# Fitting an antibody to ribosomal protein uS5

A surface that mixes exposed leucines with lysine and arginine poses a double chemical problem: a binder must cover the greasy patches without leaving the nearby charges stripped of water and unpaired. Here an antibody Fv faced such a site on bacterial uS5, a protein of the small ribosomal subunit.

Target sequence: MQEAGIGTTTDGIQEKLVAVRRTAKVVKGGRVFGFSALVVAGDGDGKVGFGLGKAREVPSAIQKATENARRNMISVPLYGATLHHAIKATHASSTVLMLPASEGTGVIAGNAMRAIFEVMGVQNVLAKCIGSSNPINVVRATFKGLKQMETPESVAAKRGKAIEEIVE

Starting Fv: VH: QVQLVQSGAEVKKPGASVKVSCKASGYDFDMYYMNWVRQAPGQGLEWMGWIIPVFGITNYAQKVQGRVTMTADTSTSTAYMDLRSLRSDDTAVYYCARSEIPPSNRALDVWGQGTTVTVSS VL: DIVMTQTPLSLSVTPGQPASISCKSSQSLVDKYGVTFLYWYLQKPGQPPQLLIYKVSNRFSGVPDRFSGSGSGTDFTLKISRVEAEDVGIYYCMQGRQLPYTFGQGTKVEIK

Computed backbone of the complex, before any changes:
Amino acid sequence: MQEAGIGTTTDGIQEKLVAVRRTAKVVKGGRVFGFSALVVAGDGDGKVGFGLGKAREVPSAIQKATENARRNMISVPLYGATLHHAIKATHASSTVLMLPASEGTGVIAGNAMRAIFEVMGVQNVLAKCIGSSNPINVVRATFKGLKQMETPESVAAKRGKAIEEIVE
Amino acid sequence: QVQLVQSGAEVKKPGASVKVSCKASGYDFDMYYMNWVRQAPGQGLEWMGWIIPVFGITNYAQKVQGRVTMTADTSTSTAYMDLRSLRSDDTAVYYCARSEIPPSNRALDVWGQGTTVTVSS
Amino acid sequence: DIVMTQTPLSLSVTPGQPASISCKSSQSLVDKYGVTFLYWYLQKPGQPPQLLIYKVSNRFSGVPDRFSGSGSGTDFTLKISRVEAEDVGIYYCMQGRQLPYTFGQGTKVEIK
């Protein structure tokens, strides 16, 4: 019930800046500099999104990234405060591994993946990036993996079986 | 075909060390925990600990705490259990066994063939 | 540590007859999400243990349907509806609720 300890957000969405980098674009007459920001946003209850934003100034890049993150959310079914099962996914040269974990483990992950789990409400997870640690590719691989999440209900539906026959 | 193949029998003197290997095949080694369970002659099963191979995170039973080290080599899909300061009551068959990923299932679903370790003077 | 107590410790069964093994835990094996971490294994003579039943009542792949598990909380039962010669061995229950994982003492099933 504590909304980030700062009172109420407009809609209960948590946001985290994952990365900012300077960009350069070659045009007639020289180089144009700007910034690219990567933001993740989530409702603390399985909804999570990410966004990229570019602007000449960092605050504007972050604002654009934040708007994009809020606009492009997915719903990920959770098992309490952890994942339902292990997931391995690859985007470009980044492979992510995400394992469910018991209470008390905490979020063991690199910066980019940690931000995703924290805003979506995952409190116990073991995650590792294999290969490139480029934050954009890591975030994309993580979202690719999270989209593959299955529950007993989703497995039962795919196999035409009652939920009782699968797990519960 | 999912398989765990363990190293051969060992005979050791008290105070020595033993390292048992467990080579996995037929599944993604990164996606499972590896457990070690031992069975003294004519006795039941005793869980010794597990390792999460990709992370190197371990948990050991109190009875062997301080004497055991579990490691894994993900490039060869092989887990290792090193037991030091051996005593005669460490004589047992040692099994590796993988477990499914929590949160809801902790079954030991595939077992190695066992490695007999005999500790005698 | 959670203590797992099996009864009987030995069971002699006429082929084709049912068998029943009890397993009691010193603490509840149910977590806050309603999952019960009770497992059954069979160790046939000269072999490593093999998984029979996971989470109280779910048969593992390849396990015949004459094996069934039931129970709740701290009291669990493994039943074999018609014992066959290949069912001879030692049956163990295991709790996975908390570390260290612990096993019952085992129940030796023989054919008379």
């Amino acid at each position: 019930m504590q909304e980030a300890g700062i009172g109420t957000t407009t809609d209960g969405i948590q946001e985290k800046l994952v990365a900012v980098r300077r960009t350069a674009k070659v045009v007639k007459g020289g180089r144009v500099f700007g910034f690219s920001a990567l933001v993740v946003a989530g409702d603390g209850d399985g909804k999570v999104g990410f966004g990229l934003g570019k602007a000449r100034e960092v605050p504007s890049a972050i604002q654009k990234a934040t708007e994009n993150a809020r606009r492009n959310m997915i719903s990920v079914p959770l098992y309490g405060a952890t994942l339902h099962h292990a997931i391995k996914a690859t985007h470009a040269s980044s492979t992510v591994l995400m394992l469910p974990a018991s209470e008390g483990t905490g979020v063991i992950a690199g910066n980019a993946m940690r931000a995703i789990f924290e805003v979506m409400g995952v409190q116990n997870v073991l995650a590792k990036c294999i290969g490139s640690s480029n934050p954009i590719n890591v975030v994309r691989a993580t979202f690719k993996g999270l989209k593959q999440m299955e529950t007993p209900e989703s497995v039962a539906a795919k196999r035409g079986k009652a939920i009782e026959e699968i797990v519960e | 075909q999912v398989q765990l193949v363990q190293s051969g029998a060992e005979v050791k003197k008290p105070g020595a060390s033993v390292k048992v290997s467990c080579k996995a095949s037929g599944y993604d080694f990164d996606m499972y925990y590896m457990n070690w369970v031992r069975q003294a002659p004519g006795q039941g099963l005793e869980w010794m600990g597990w390792i999460i191979p990709v992370f190197g995170i371990t948990n050991y039973a109190q009875k062997v705490q301080g004497r055991v080290t579990m490691t894994a080599d993900t490039s060869t899909s092989t887990a290792y259990m090193d037991l030091r300061s051996l005593r005669s009551d460490d004589t047992a068959v040692y099994y590796c066994a993988r477990s499914e990923i929590p949160p809801s299932n902790r079954a030991l679903d595939v077992w190695g063939q066992g490695t007999t370790v005999t500790v005698s003077s | 540590d959670i203590v797992m107590t099996q009864t009987p410790l030995s069971l002699s069964v006429t082929p084709g007859q049912p068998a029943s093994i009890s397993c009691k835990s010193s603490q509840s094996l149910v977590d806050k999400y309603g999952v019960t971490f009770l497992y059954w294994y069979l160790q046939k003579p000269g072999q490593p243990p093999q998984l029979l039943i996971y989470k109280v009542s779910n048969r593992f792949s390849g396990v015949p349907d004459r094996f069934s598990g039931s129970g709740s909380g701290t009291d669990f039962t493994l039943k074999i509806s018609r014992v066959e010669a290949e069912d001879v061995g030692i049956y163990y229950c295991m709790q996975g609720r908390q570390l260290p994982y612990t096993f019952g003492q085992g129940t030796k099933v023989e054919i008379k």

All structures and outcomes were computed rather than measured, so read every binding effect as a prediction. Binder residues are labeled HC (heavy chain) or LC (light chain), and numbering runs sequentially along each chain, not by an antibody scheme. Each step applied one or two swaps to the running best, which at first was the starting Fv.

## Step 1: HC V54W

Of the two, the running best and the HC V54W variant, the better predicted binder was the running best, by far. In CDR-H2, HC V54 had rested against target strand residues L97 and K128, with a backbone hydrogen bond to the latter. With tryptophan there, the complex could not be modeled reliably. The indole was probably too bulky for a position so close to the strands, and the swap was dropped.

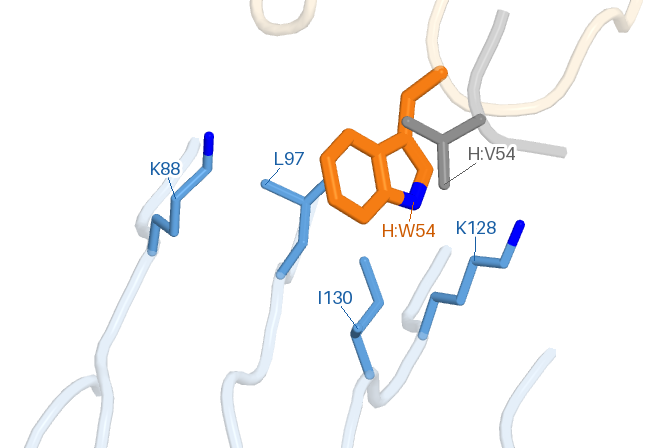
HC V54W, with the old side chain in gray, the new one in orange, and target K88, L97, K128 and I130 in blue. In every panel, a dashed line is a polar contact in that particular model; the text follows the consensus of the predictions, so the two can differ.

## Step 2: HC D28E + HC S104G

When the binder carried HC D28E + HC S104G, its predicted affinity fell sharply. HC D28 had formed a salt bridge with target K88, while HC S104 had no stable partner. The variant yielded no trustworthy binding geometry. Glutamate may have placed the charge poorly, or glycine may have loosened CDR-H3, but the effects could not be separated. Neither swap was kept.

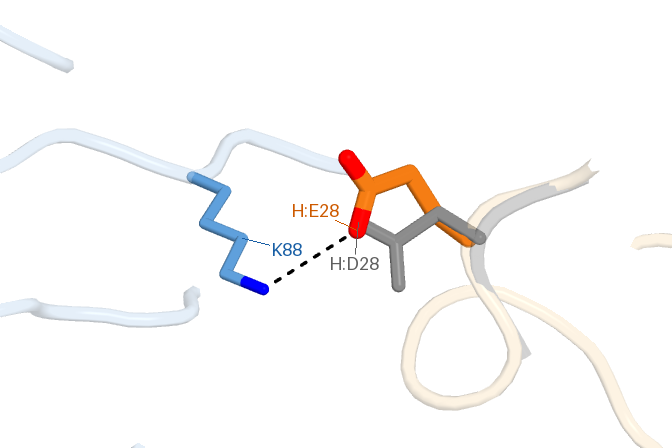
HC D28E, shown with target K88.

## Step 3: HC Y33W

Relative to the running best, HC Y33W seemed to leave predicted complex formation unaffected. The tyrosine had made no lasting contact, and the tryptophan only grazed target L99 and P100. Elsewhere, HC S104 settled against target Y79. The larger ring apparently buried too little surface to matter, so tyrosine stayed.

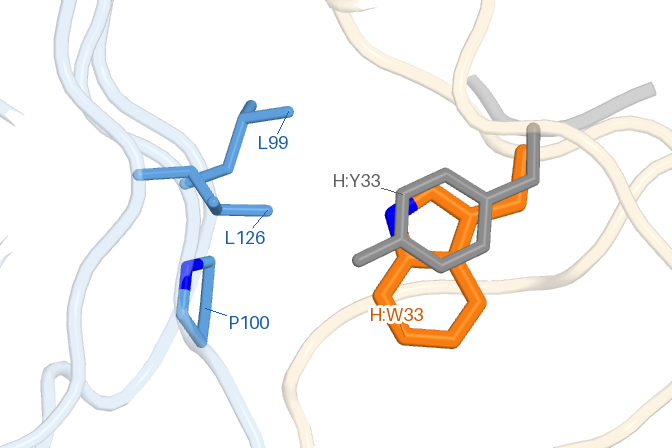
HC Y33W, shown with target L99, P100 and L126.

## Step 4: LC Y33R + LC K55I

Between the running best and the LC Y33R + LC K55I variant, neither was predicted to bind better. LC Y33 had lain against target loop residues Y79 and G80, and arginine kept only the first. Isoleucine turned the glancing contact of LC K55 with target V167 into closer packing, and HC M31 gained target L97. Small gains and losses may have canceled, and the running best stood.

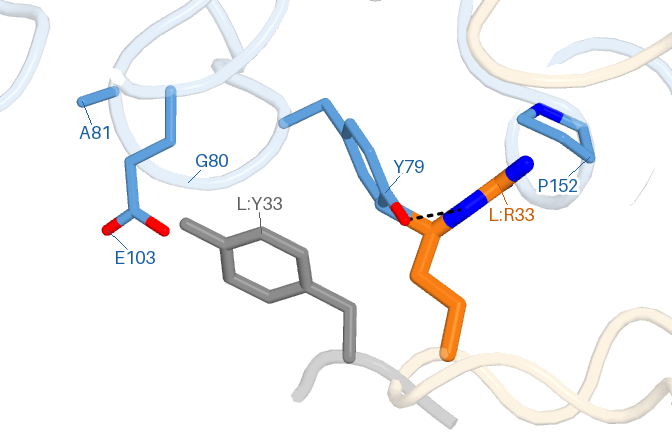
LC Y33R, shown with target Y79, G80, A81, E103 and P152.

## Step 5: HC V54A + LC V35D

With HC V54A + LC V35D, the binder's predicted affinity rose greatly. Alanine gave up the valine's packing against target L97 and K128 but preserved the backbone hydrogen bond. In CDR-L1, LC V35 had only brushed target Y79, whereas aspartate formed a hydrogen bond with it.

A carboxylate is a good partner for a tyrosine hydroxyl, and a smaller residue may have let CDR-H2 sit more comfortably against the strands. Neither swap could be credited alone, and both entered the new running best.

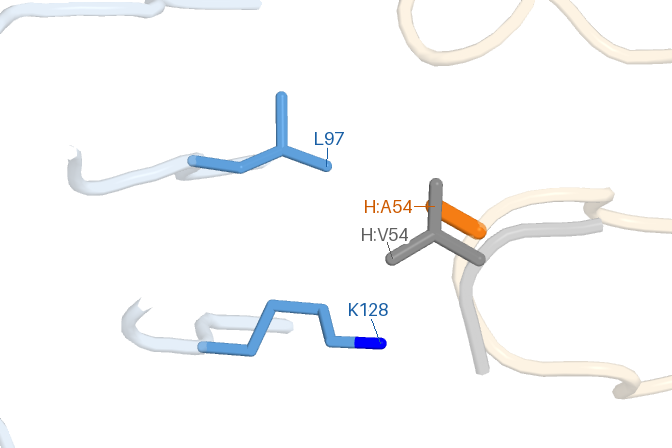
HC V54A, shown with target L97 and K128.

## Step 6: HC D28Q + HC P103L

Relative to the running best, HC D28Q + HC P103L was predicted to disfavor complex formation. Neutral glutamine reduced the salt bridge with target K88 to a faint contact. Leucine kept the proline's contacts with target Y79 and T82 but traded target P100 for A101 and S102. The lost charge pair, the lost rigidity of proline, or both could explain the decline. The pair was set aside.

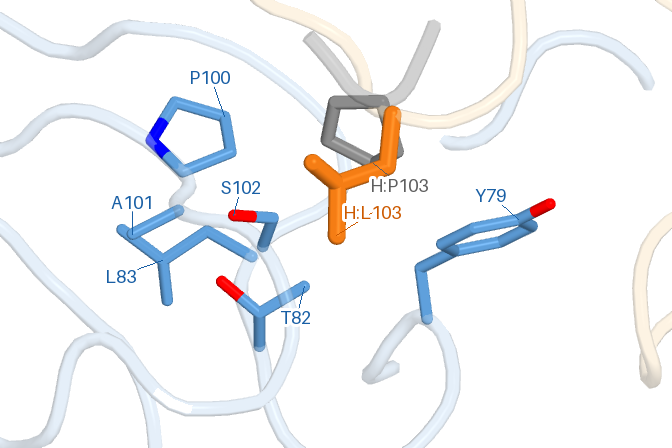
HC P103L, shown with target Y79, T82, P100, A101 and S102.

## Step 7: HC M31L

Of the running best and the HC M31L variant, neither emerged as the better predicted binder. Methionine had stretched across target A86, I87 and K88. Leucine reached only the first two, while HC F55 picked up target L97. Either hydrophobic side chain appeared adequate for this patch, and methionine remained.

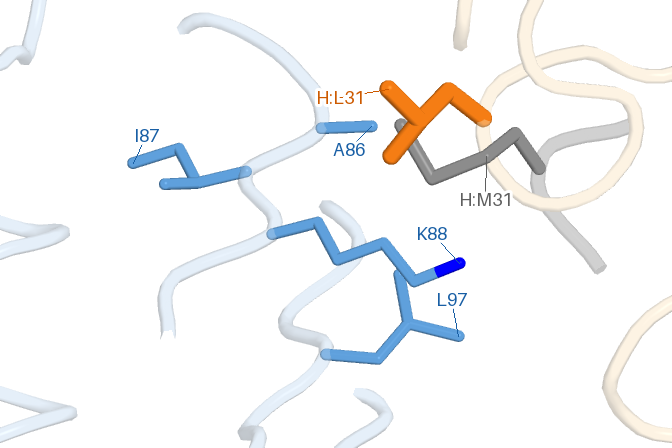
HC M31L, shown with target A86, I87, K88 and L97.

## Step 8: HC F55Y + HC P102F

Once the binder carried HC F55Y + HC P102F, its computed affinity dropped steeply. HC F55 had nestled against target L99, L126, A127 and K128, while HC P102 had skimmed target P100 and A101. No dependable model of the variant complex emerged. A hydroxyl may have been costly to bury among leucines, or the new phenyl ring may have crowded CDR-H3. Both swaps were discarded.

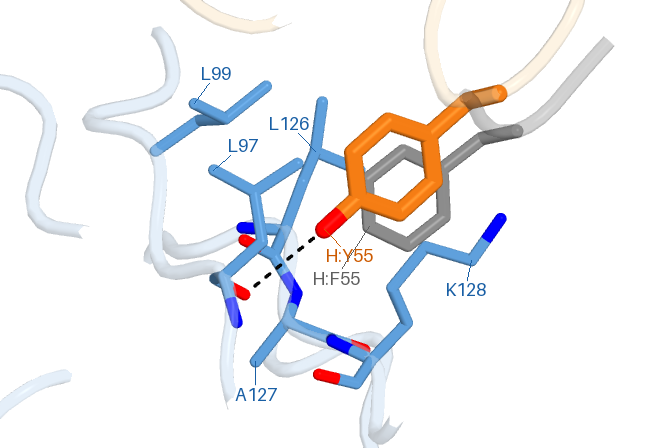
HC F55Y, shown with target L97, L99, L126, A127 and K128.

## Step 9: HC A54V + LC Y33F

Compared with the running best, HC A54V + LC Y33F seemed to disfavor the modeled complex. Valine regained target L97 and kept the backbone hydrogen bond to target K128. Phenylalanine covered target Y79 and G80 just as tyrosine had. These contacts did not explain the loss. It was consistent with a preference for alanine at HC 54, although the missing hydroxyl could also have mattered. The running best was retained.

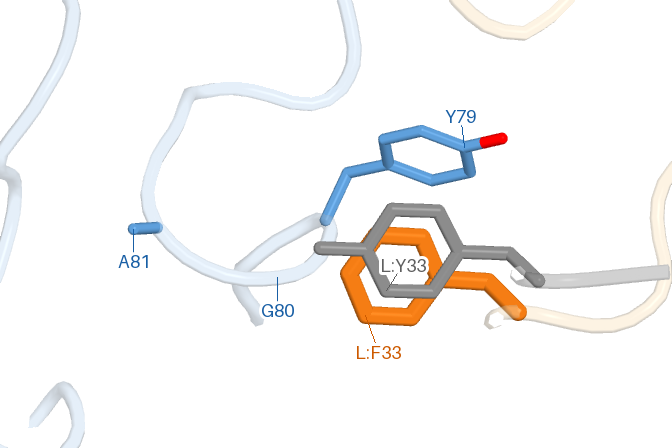
LC Y33F, shown with target Y79, G80 and A81.

## Step 10: HC I57V + LC Y33E

Between the running best and the HC I57V + LC Y33E variant, the prediction favored neither. The shorter valine lost the isoleucine's contact with target L126, and glutamate held target Y79 but not G80. Meanwhile, HC F55 gained target L97 and HC S104 gained target Y79, perhaps in compensation. Neither swap was adopted, but LC 33 had now accepted both charges, which suggested a permissive position.

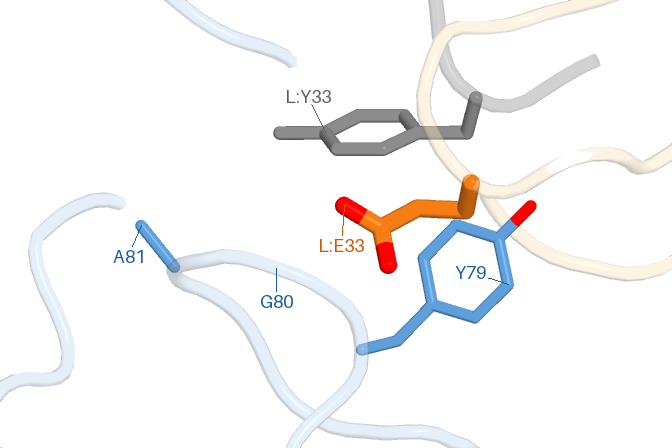
LC Y33E, shown with target Y79, G80 and A81.

## Step 11: HC F55G

With HC F55G, the binder's predicted affinity fell drastically. Glycine removed the ring that had covered target L99, L126, A127 and K128, and the Fv could no longer be placed with confidence. Because this swap came alone, it tied the loss to HC 55. The phenylalanine probably served as a hydrophobic anchor, though glycine's flexibility may have added to the damage. Phenylalanine stayed.

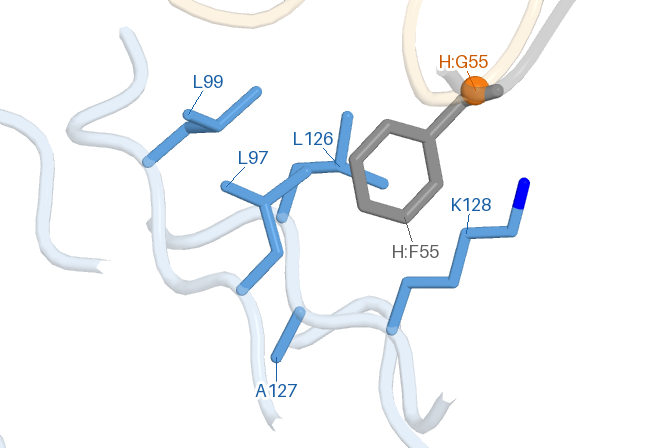
HC F55G, shown with target L97, L99, L126, A127 and K128.

## Step 12: HC P102S

Relative to the running best, HC P102S was predicted to favor complex formation. Proline had lightly touched target P100 and A101, and serine made similarly faint contacts with target H84 and P100. The clearer changes involved its neighbors: HC P103 gained target H84, HC S104 gained target Y79, and HC I101 released target P100. Removing proline's backbone constraint may have let CDR-H3 settle into a better fit. The variant became the running best.

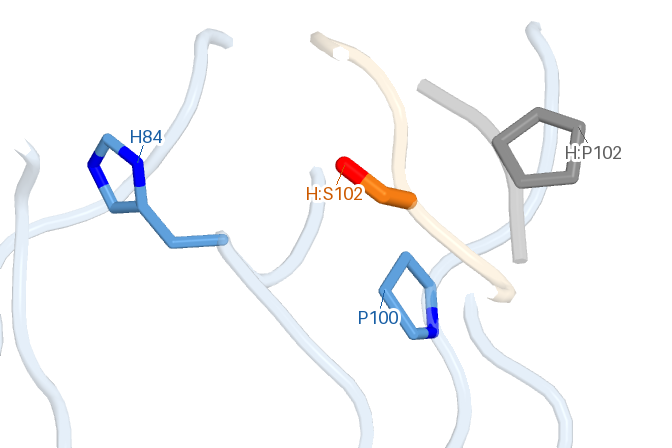
HC P102S, shown with target H84 and P100.

## Step 13: HC S104D + LC D31N

Of the two, the running best and the HC S104D + LC D31N variant, the better predicted binder was the variant. HC D104 kept the serine's packing against target Y79 and added a salt bridge to R159, on a target helix. LC N31 preserved the aspartate's hydrogen bond to target Y79, while HC D28 lost its packing against target K88.

The new charge pair was a plausible source of the gain. Neutralizing LC 31 may also have eased repulsion among the acidic groups around target Y79. Both swaps were carried forward.

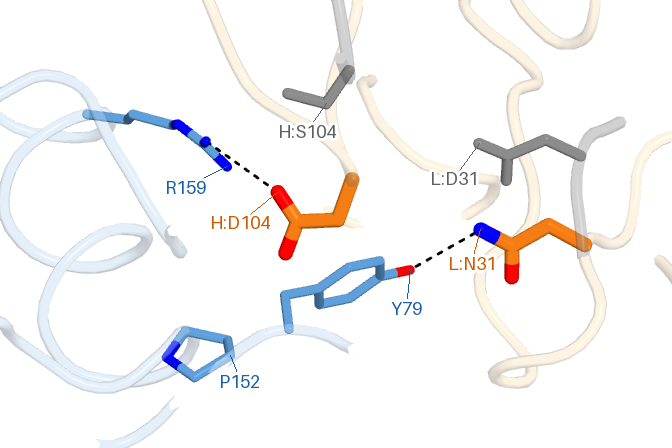
HC S104D + LC D31N, shown with target Y79, P152 and R159.

## Step 14: HC A54Y + HC I57F

When the binder carried HC A54Y + HC I57F, its predicted affinity fell. Tyrosine lay across target L97, K128 and I130, but the backbone hydrogen bond to target K128 disappeared. Phenylalanine kept target L126 and added I108. The larger rings may have displaced CDR-H2, at a cost that the extra packing did not repay. Neither was kept.

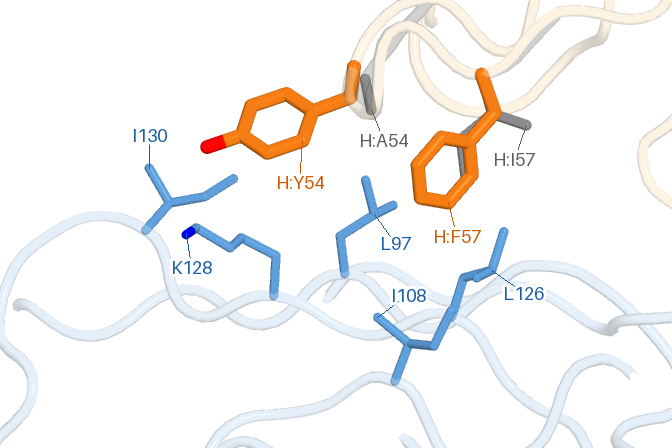
HC A54Y + HC I57F, shown with target L97, I108, L126, K128 and I130.

## The best design and what the predictions favored

The best design overall carried HC V54A + HC P102S + HC S104D + LC D31N + LC V35D. It was predicted to bind far better than the starting Fv, with a confidently modeled interface.

Final Fv: VH: QVQLVQSGAEVKKPGASVKVSCKASGYDFDMYYMNWVRQAPGQGLEWMGWIIPAFGITNYAQKVQGRVTMTADTSTSTAYMDLRSLRSDDTAVYYCARSEISPDNRALDVWGQGTTVTVSS VL: DIVMTQTPLSLSVTPGQPASISCKSSQSLVNKYGDTFLYWYLQKPGQPPQLLIYKVSNRFSGVPDRFSGSGSGTDFTLKISRVEAEDVGIYYCMQGRQLPYTFGQGTKVEIK

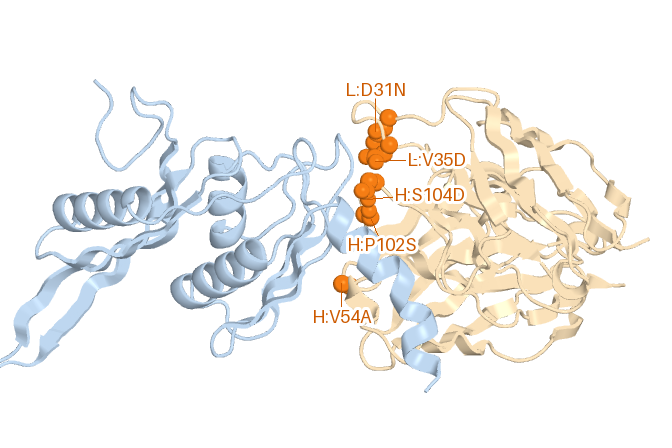
The whole final complex, with the target in pale blue, the binder in pale orange, and side chains that differ from the start as orange spheres.

On the target's strands, the predictions favored phenylalanine at HC 55, covering target L99 and L126, beside a small residue at HC 54 that kept the backbone hydrogen bond to target K128. HC I57 and HC I101 extended this nonpolar cover, and either methionine or leucine suited HC 31.

Around that core, they favored complementary polar groups. HC D28 and HC D30 paired with target K88, HC E100 and HC D104 with target R159, and LC K32 with target E103. Target Y79 formed hydrogen bonds with LC N31 and LC D35 and packed against HC P103 and LC Y33. Serine was preferred to proline at HC 102, and in the final model it too formed a hydrogen bond with target R159.

The predictions argued most clearly against tryptophan at HC 54 and against removing the ring at HC 55. Paired swaps gave less certain warnings against other enlargements of HC A54, tyrosine at HC 55, phenylalanine at HC 102, and replacing HC D28 or HC P103. Overall, they favored a snug hydrophobic anchor with well-placed polar partners over added bulk.